The target is a DUF4373 domain-containing protein from Bacteroides fragilis, possibly a single domain of it. The site considered here is a mostly helical surface that mixes hydrophobic and charged side chains, and the binder is a 112-residue nanobody.

Target sequence: MAIPYGGINYFPVGVNFMEENAMEVIEAKYGIKSPAIVLKLLCKIYKEGYFIRWDEEQCLIFANKAGREVQAAEVQGIIEILFIKGILDRDSYLENGILTSANIQKVWVEATKRRKRAVGTPLPDGENGKGKQKTGQCIHTTGN

Starting nanobody: EVQLVESGGGLVQAGGSLRLSCVASGISIENSRVAWYRQPPGNERDWVATIFFSSSKAADSVKGRFTVSRDNAKNTLYLQMNSLEPEDTATYYCWDSSSNIWGQGTLVTVSS

Predicted structure:
Amino acid sequence: MAIPYGGINYFPVGVNFMEENAMEVIEAKYGIKSPAIVLKLLCKIYKEGYFIRWDEEQCLIFANKAGREVQAAEVQGIIEILFIKGILDRDSYLENGILTSANIQKVWVEATKRRKRAVGTPLPDGENGKGKQKTGQCIHTTGN
Amino acid sequence: EVQLVESGGGLVQAGGSLRLSCVASGISIENSRVAWYRQPPGNERDWVATIFFSSSKAADSVKGRFTVSRDNAKNTLYLQMNSLEPEDTATYYCWDSSSNIWGQGTLVTVSS
């Protein structure tokens, strides 16, 4: 199975990840399934590159694929905690509708530094991971 | 069907304040990423501010002067605009990311 252009096959997870404050809060609010939801979300991001577009439709599709007991509202609530605790970059989502982080981008850059990158393939542009386009803002201004 | 209806625009002197409203139907703003944009005369639409749950951000050009908020009971998004400047003159639009639906816009004119 080919990884989409720009994605990576694996990423590091620190051994204390499940004891971090963000993960403890998430598990307290959403139960034992919530670490799996976070892991599935991270896998989705890294499989597609260093960011994904995210809206209610994408959340619904993700929750449906994640399992019968996973609700879209739970996923959105988990993501809000990930923003508050700085695991995902809040400003990139609020401004551009994407899920990313400085750590995700750092991991991606290190994992891909020996790859030939296509002309025009965006690189992360600093810690918040914007690609210089205003994603999620554009349907009436750019013709979609 | 999702509808967004903006109101509260008008003519105001520089330094003044306005509060814009966007009433949503067909969607709950409680769980949506919703935003304000503006289109100055003869220019492209620019991002102004976004809210998602308890998280919000405003563009640098209006930071500290404009505040986005919402009232979930009224299913309404607000934009509080303070210390208005002539360059804030624009048609202001409400936008919902999930449906990709825009409101009709409300005109704000800031006179010197």

Every structure and binding outcome below is computed, and none has been measured. Residues are numbered sequentially along each chain, not by an antibody scheme.

On the target, Phe83, Tyr93 and Leu94 form a hydrophobic patch, accompanied by polar Gln76, basic Arg90 and acidic Glu56, Glu80, Asp91 and Glu95. The starting nanobody meets this site mainly through CDR2, the second of its three binding loops. Each trial alters the best design so far, called the reference, and is compared with it.

Trial 1 makes R33S in CDR1, where the binder's Arg33 rests against the target's Tyr93. Compared with the reference, the binder carrying R33S shows a large loss of predicted affinity. It can no longer be placed reliably on the target, so its contacts are unknown. Serine is probably too short to supply the packing that arginine provides.

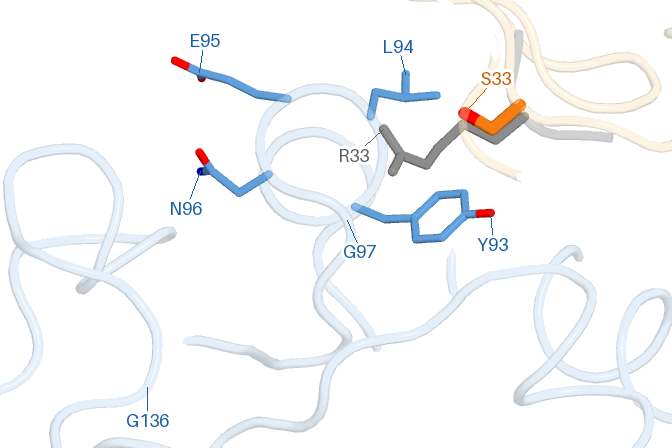
R33S is shown near target Tyr93, Leu94 and Glu95, with the old side chain in gray, the new one in orange and target residues in blue. In every panel, a dashed line is a polar contact in that particular model; only those that persist from model to model count as bonds in the text.

Trial 2 makes N100F in CDR3, at an asparagine with no consistent target contact. The predicted effect is a looser hold on the target. No dependable complex emerges, and since the asparagine has no steady interaction to lose, the contacts do not explain the result.

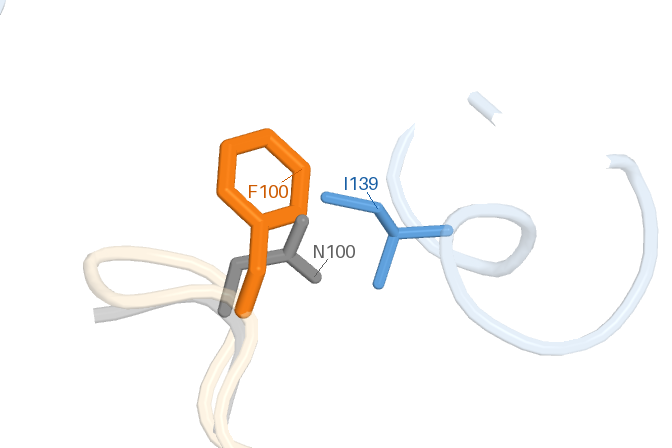
N100F is shown near target Ile139, with the variant laid onto the reference pose.

Trial 3 makes R33I, again replacing the arginine that lies against target Tyr93. This binder is predicted to underperform the reference by a wide margin, and its position on the target is uncertain. Isoleucine is hydrophobic but short and branched, which suggests that nonpolar surface alone cannot replace arginine's reach or polar tip.

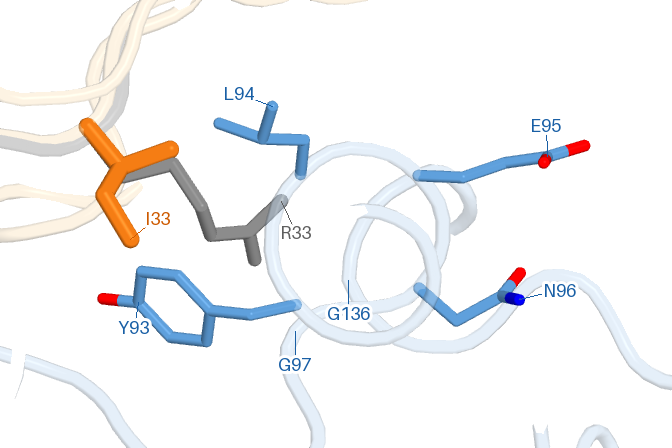
R33I is shown near target Tyr93, Leu94 and Glu95, with the variant laid onto the reference pose.

Trial 4 makes S54R in CDR2, where the binder's Ser54 hydrogen-bonds to target Glu80 through both backbone and side chain. Owing to S54R, the modelled complex weakens and has no well-defined arrangement. Although arginine complements glutamate in charge, it may be too long for a spot where a small hydroxyl and the backbone hold the carboxylate at close range.

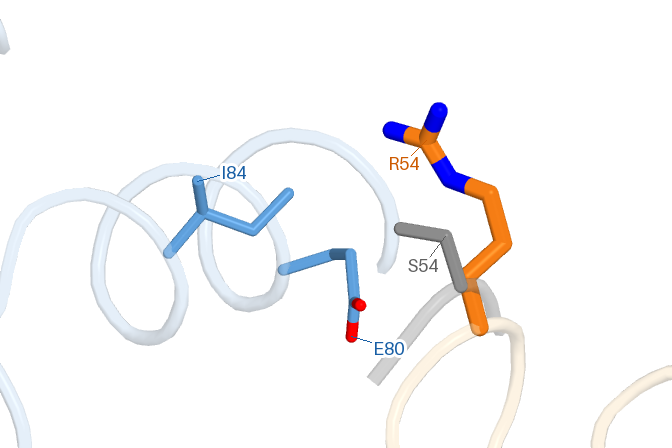
S54R is shown with target Glu80 and Ile84.

Trial 5 makes S98D in CDR3, where the binder's Ser98 touches and hydrogen-bonds to target Glu56. The predicted affinity roughly equals that of the reference, and the change is not kept. Asp98 finds no steady partner, and the binder shifts. Its Arg33 leaves target Tyr93 for Glu95 and the backbone of Leu94, while its Trp47 loses contact with Glu95 and its Thr50 loses a hydrogen bond to Leu94. Binder Glu30 also approaches the like-charged target Glu56. The gains and losses may roughly cancel.

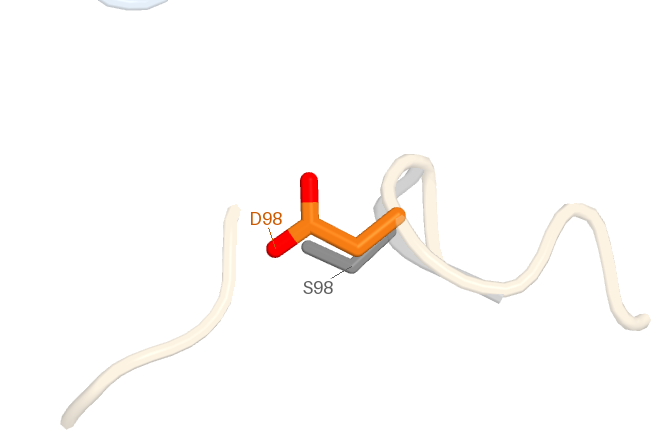
S98D is shown with the old binder laid onto the new pose and no target residue close enough to draw.

Trial 6 makes R33W, exchanging the arginine beside target Tyr93 for a large aromatic residue. R33W is predicted to reduce affinity sharply, and it yields no trustworthy pose. Small, branched and aromatic replacements all fare badly here, so the position probably depends on arginine's combination of length, flexibility and a charged, hydrogen-bonding tip.

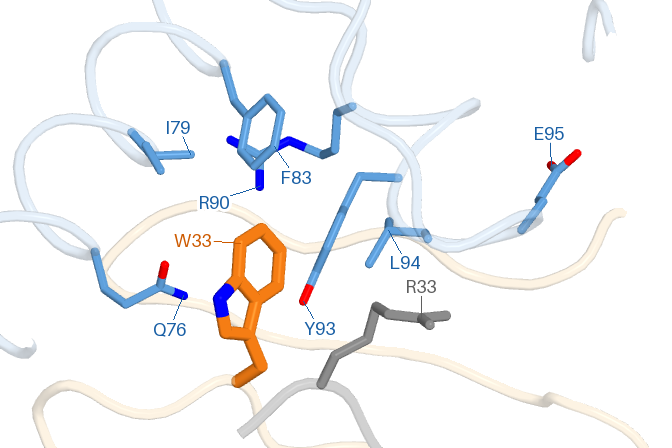
R33W is shown among target residues including Phe83, Tyr93, Leu94 and Glu95.

Trial 7 makes F52L in CDR2, where the binder's Phe52 lies against target Gln76, Phe83 and Tyr93. Relative to the reference, the binder carrying F52L shows a loss of predicted affinity. Its placement is unresolved, but a likely reason is that leucine, smaller and without a flat ring, covers less of this aromatic patch.

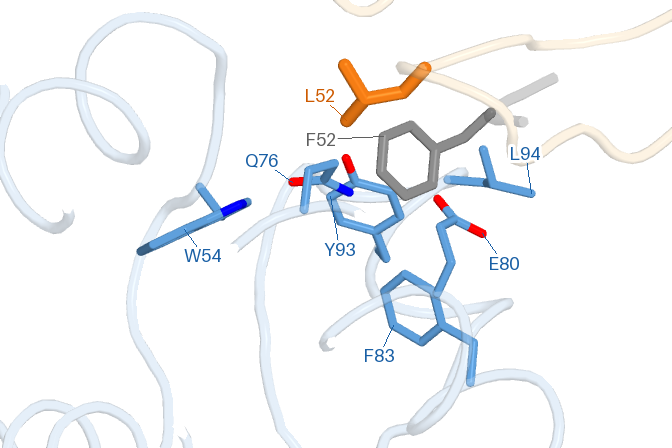
F52L is shown with target Gln76, Glu80, Phe83, Tyr93 and Leu94.

Trial 8 makes S32G+F52L+F53L+S55G. In the reference, binder Ser32 grazes target Glu56, Phe52 sits on the aromatic patch, and Phe53 lies against target Gln76 and Glu80. Binder Ser55 hydrogen-bonds to target Glu80 and touches Arg90 and Leu94. The computed effect is a looser hold, with no reliable docking. Smaller side chains may remove packing and glycines may make the loops too flexible, but the effects cannot be separated, beyond noting that F52L is unfavorable alone.

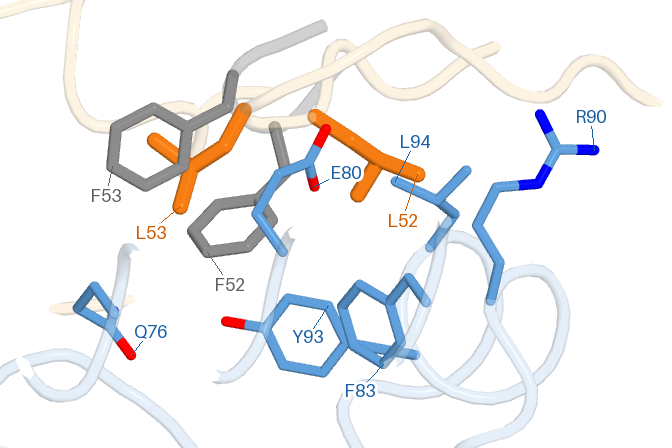
F52L and F53L are shown near target Gln76, Glu80, Phe83 and Tyr93, with the variant laid onto the reference pose.

Trial 9 makes F52W, enlarging the ring that meets target Gln76, Phe83 and Tyr93. This binder is predicted to outperform the reference by a wide margin, and it becomes the new reference. Trp52 keeps contact with target Phe83 and Tyr93 and reaches Ile79 and Glu80. As the pose adjusts, binder Asn31 meets target Glu56, and binder Arg33 hydrogen-bonds to the backbone of target Tyr93 and Leu94. In exchange, binder Ser55 gives up its hydrogen bonds to Glu80, and binder Lys57 leaves Leu94. The rising order of leucine, phenylalanine and tryptophan suggests that this patch rewards a broad aromatic surface.

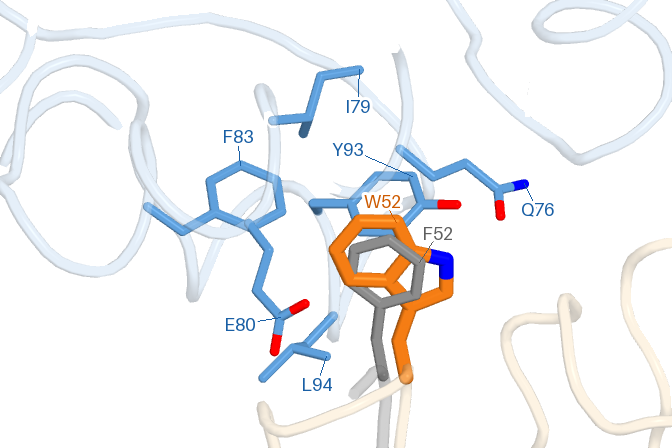
F52W is shown with target Ile79, Glu80, Phe83 and Tyr93.

Trial 10 makes N31F in CDR1, where the binder's Asn31 now rests on target Glu56. With N31F, the modelled complex weakens greatly. Phe31 only brushes Glu56, and the binder moves. Its Ser32 and Ser55 gain hydrogen bonds to target Glu56 and Arg90, respectively, and its Lys57 returns to target Leu94, while its Arg33 loses packing there. In this setting the ring may displace the binder without finding much surface to cover.

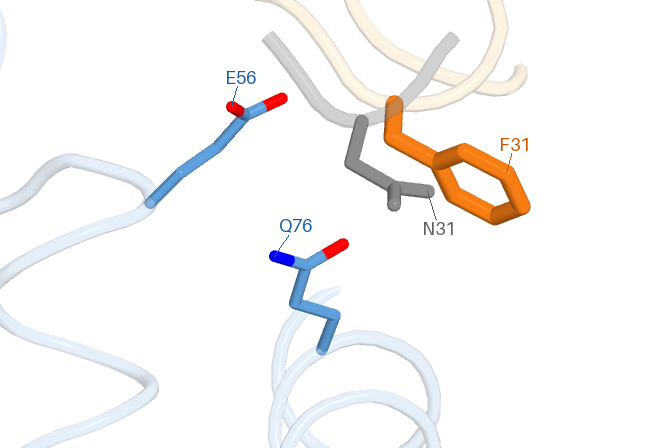
N31F is shown with target Glu56 and Gln76.

Trial 11 makes S55L in CDR2, where the binder's Ser55 touches target Arg90 and Leu94. The predicted affinity conferred by S55L far exceeds that of the reference, and the change is carried forward with F52W. The pose shifts, and Leu55 keeps the serine's neighbors while adding target Phe83. Leucine probably extends the hydrophobic contact made by Trp52. Because the serine's hydrogen bonds to target Glu80 are already gone after F52W, removing its hydroxyl may cost little.

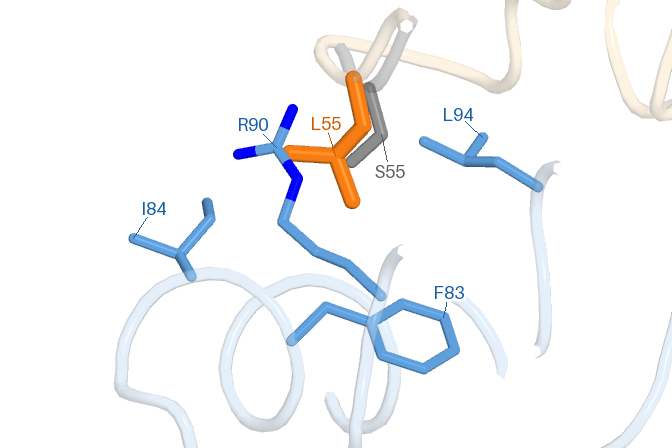
S55L is shown with target Phe83, Ile84, Arg90 and Leu94.

Trial 12 makes N31D+S54G+S56L+S98R. Binder Asn31 touches target Glu56, to which binder Ser98 hydrogen-bonds. Binder Ser54 bonds to target Glu80, and the backbone of binder Ser56 to target Arg90. The combination is predicted to reduce affinity greatly, and it leaves the binding geometry uncertain. Losing the Ser54 hydroxyl or placing an aspartate near Glu56 could contribute, but no single change can be blamed.

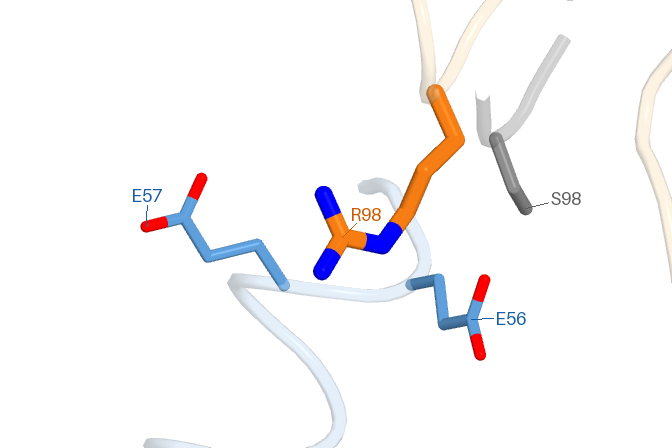
S98R is shown with target Glu56 and Glu57.

Trial 13 makes R33S+S54F+S56T+K57Y. Binder Arg33 lies along target Tyr93 and Leu94 and bonds to their backbone, while binder Ser54 and Ser56 bond to target Glu80 and Arg90, respectively. Binder Lys57 forms salt bridges with target Asp91 and Glu95. Against the reference, this variant shows a large loss of predicted affinity and cannot be positioned with confidence. R33S is already damaging in the starting design, and removing the lysine's charge and the Ser54 hydroxyl plausibly adds to the cost.

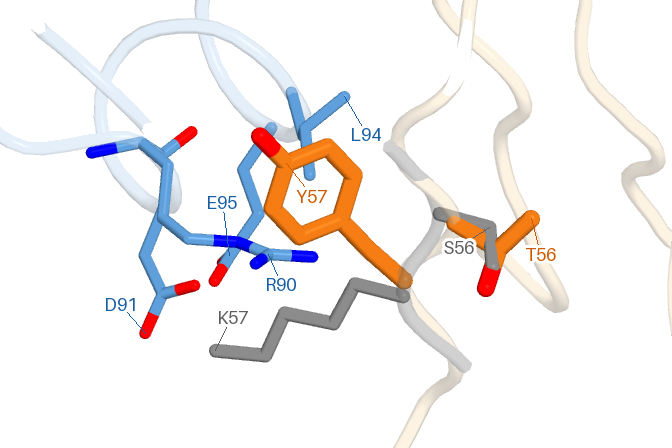
K57Y and S56T are shown near target Arg90, Asp91, Leu94 and Glu95, with the variant laid onto the reference pose.

Trial 14 makes N31F+F53M+S98D+S99R. Binder Asn31 and Ser98 both contact target Glu56, binder Phe53 lies against target Gln76 and Glu80, and binder Ser99 has no steady partner. The predicted effect is a tighter hold, and all four changes enter the reference. Phe31 now lies against target Glu56, Ala73 and Gln76, and Met53 keeps the contacts of the ring it replaces. Arg99 forms a salt bridge with Glu56, while Asp98 touches target Asp55 and Glu56 and bonds to the latter's backbone despite their like charges. Binder Ser32 also gains a hydrogen bond to Glu56, and binder Arg33 loses its bond to the backbone of target Tyr93.

Made singly in earlier references, N31F is strongly unfavorable and S98D is neutral, so context appears to matter. Arg99 may offset the nearby negative charge and help seat the phenylalanine, but the trial does not isolate any one change.

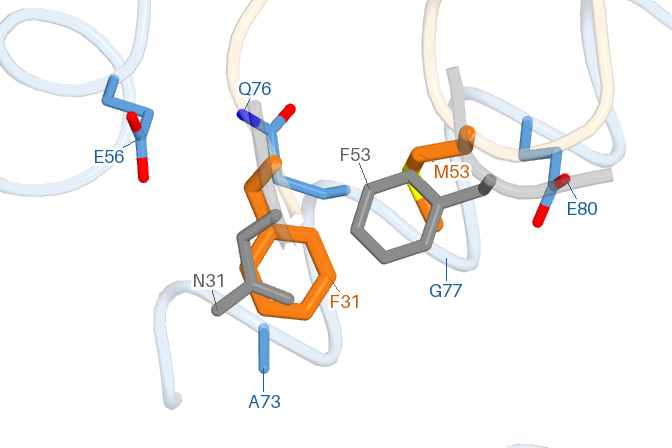
N31F and F53M are shown with target Glu56, Ala73, Gln76, Gly77 and Glu80.

Trial 15 makes F31R, replacing the ring that contacts target Glu56, Ala73 and Gln76. This binder roughly matches the reference in predicted binding, so Phe31 stays. Arg31 forms a salt bridge with Glu56 but gives up the ring's packing, and the two kinds of interaction appear to be worth about the same here.

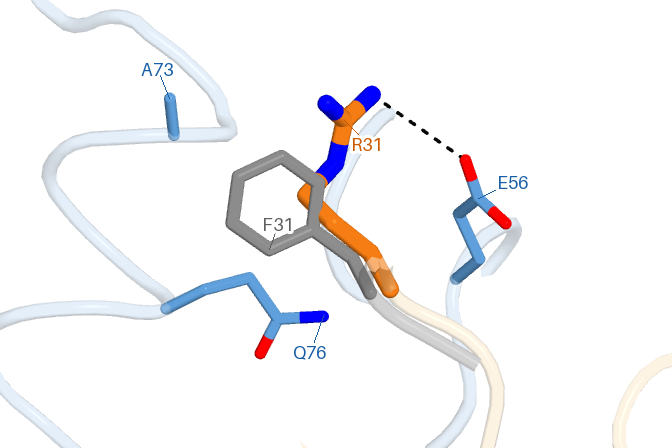
F31R is shown with target Glu56, Ala73 and Gln76.

The best design overall is that of trial 14, which carries N31F+F52W+F53M+S55L+S98D+S99R and is predicted to bind far better than the starting nanobody.

Final sequence: EVQLVESGGGLVQAGGSLRLSCVASGISIEFSRVAWYRQPPGNERDWVATIWMSLSKAADSVKGRFTVSRDNAKNTLYLQMNSLEPEDTATYYCWDSDRNIWGQGTLVTVSS

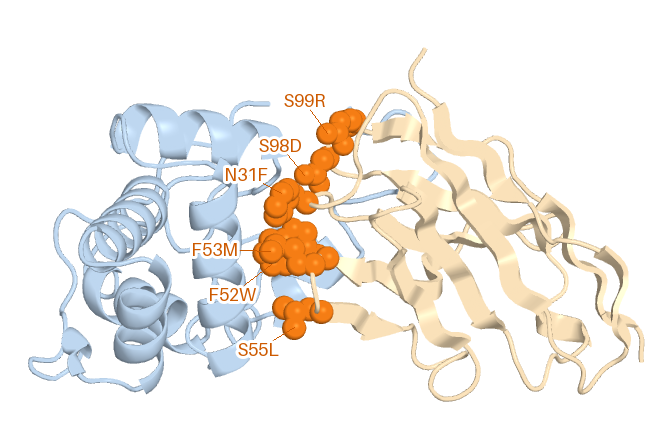
The whole final complex is shown with the target in pale blue, the binder in pale orange and the side chains that differ from the start as orange spheres.

For this target, the predictions favor a binder that covers the hydrophobic patch with a large aromatic residue at position 52, best of those tried being tryptophan, and, alongside it, a leucine at 55. Around that core they favor keeping the polar contacts: binder Arg33 against target Tyr93 and the Leu94 backbone, and a small hydrogen-bonding serine at 54 facing target Glu80. Positive charge also appears to suit the acidic edges, with binder Lys57 at target Asp91 and Glu95 and binder Arg99 at target Glu56, although neither position is tested alone. In the final setting, binder position 53 accommodates methionine, and position 31 accepts either phenylalanine or arginine.

The predictions disfavor replacing Arg33, shrinking the ring at 52, putting a bulky residue at 54 or adding phenylalanine at 100. They support phenylalanine at 31 only in the company of the other changes, where its ring has target surface to rest on.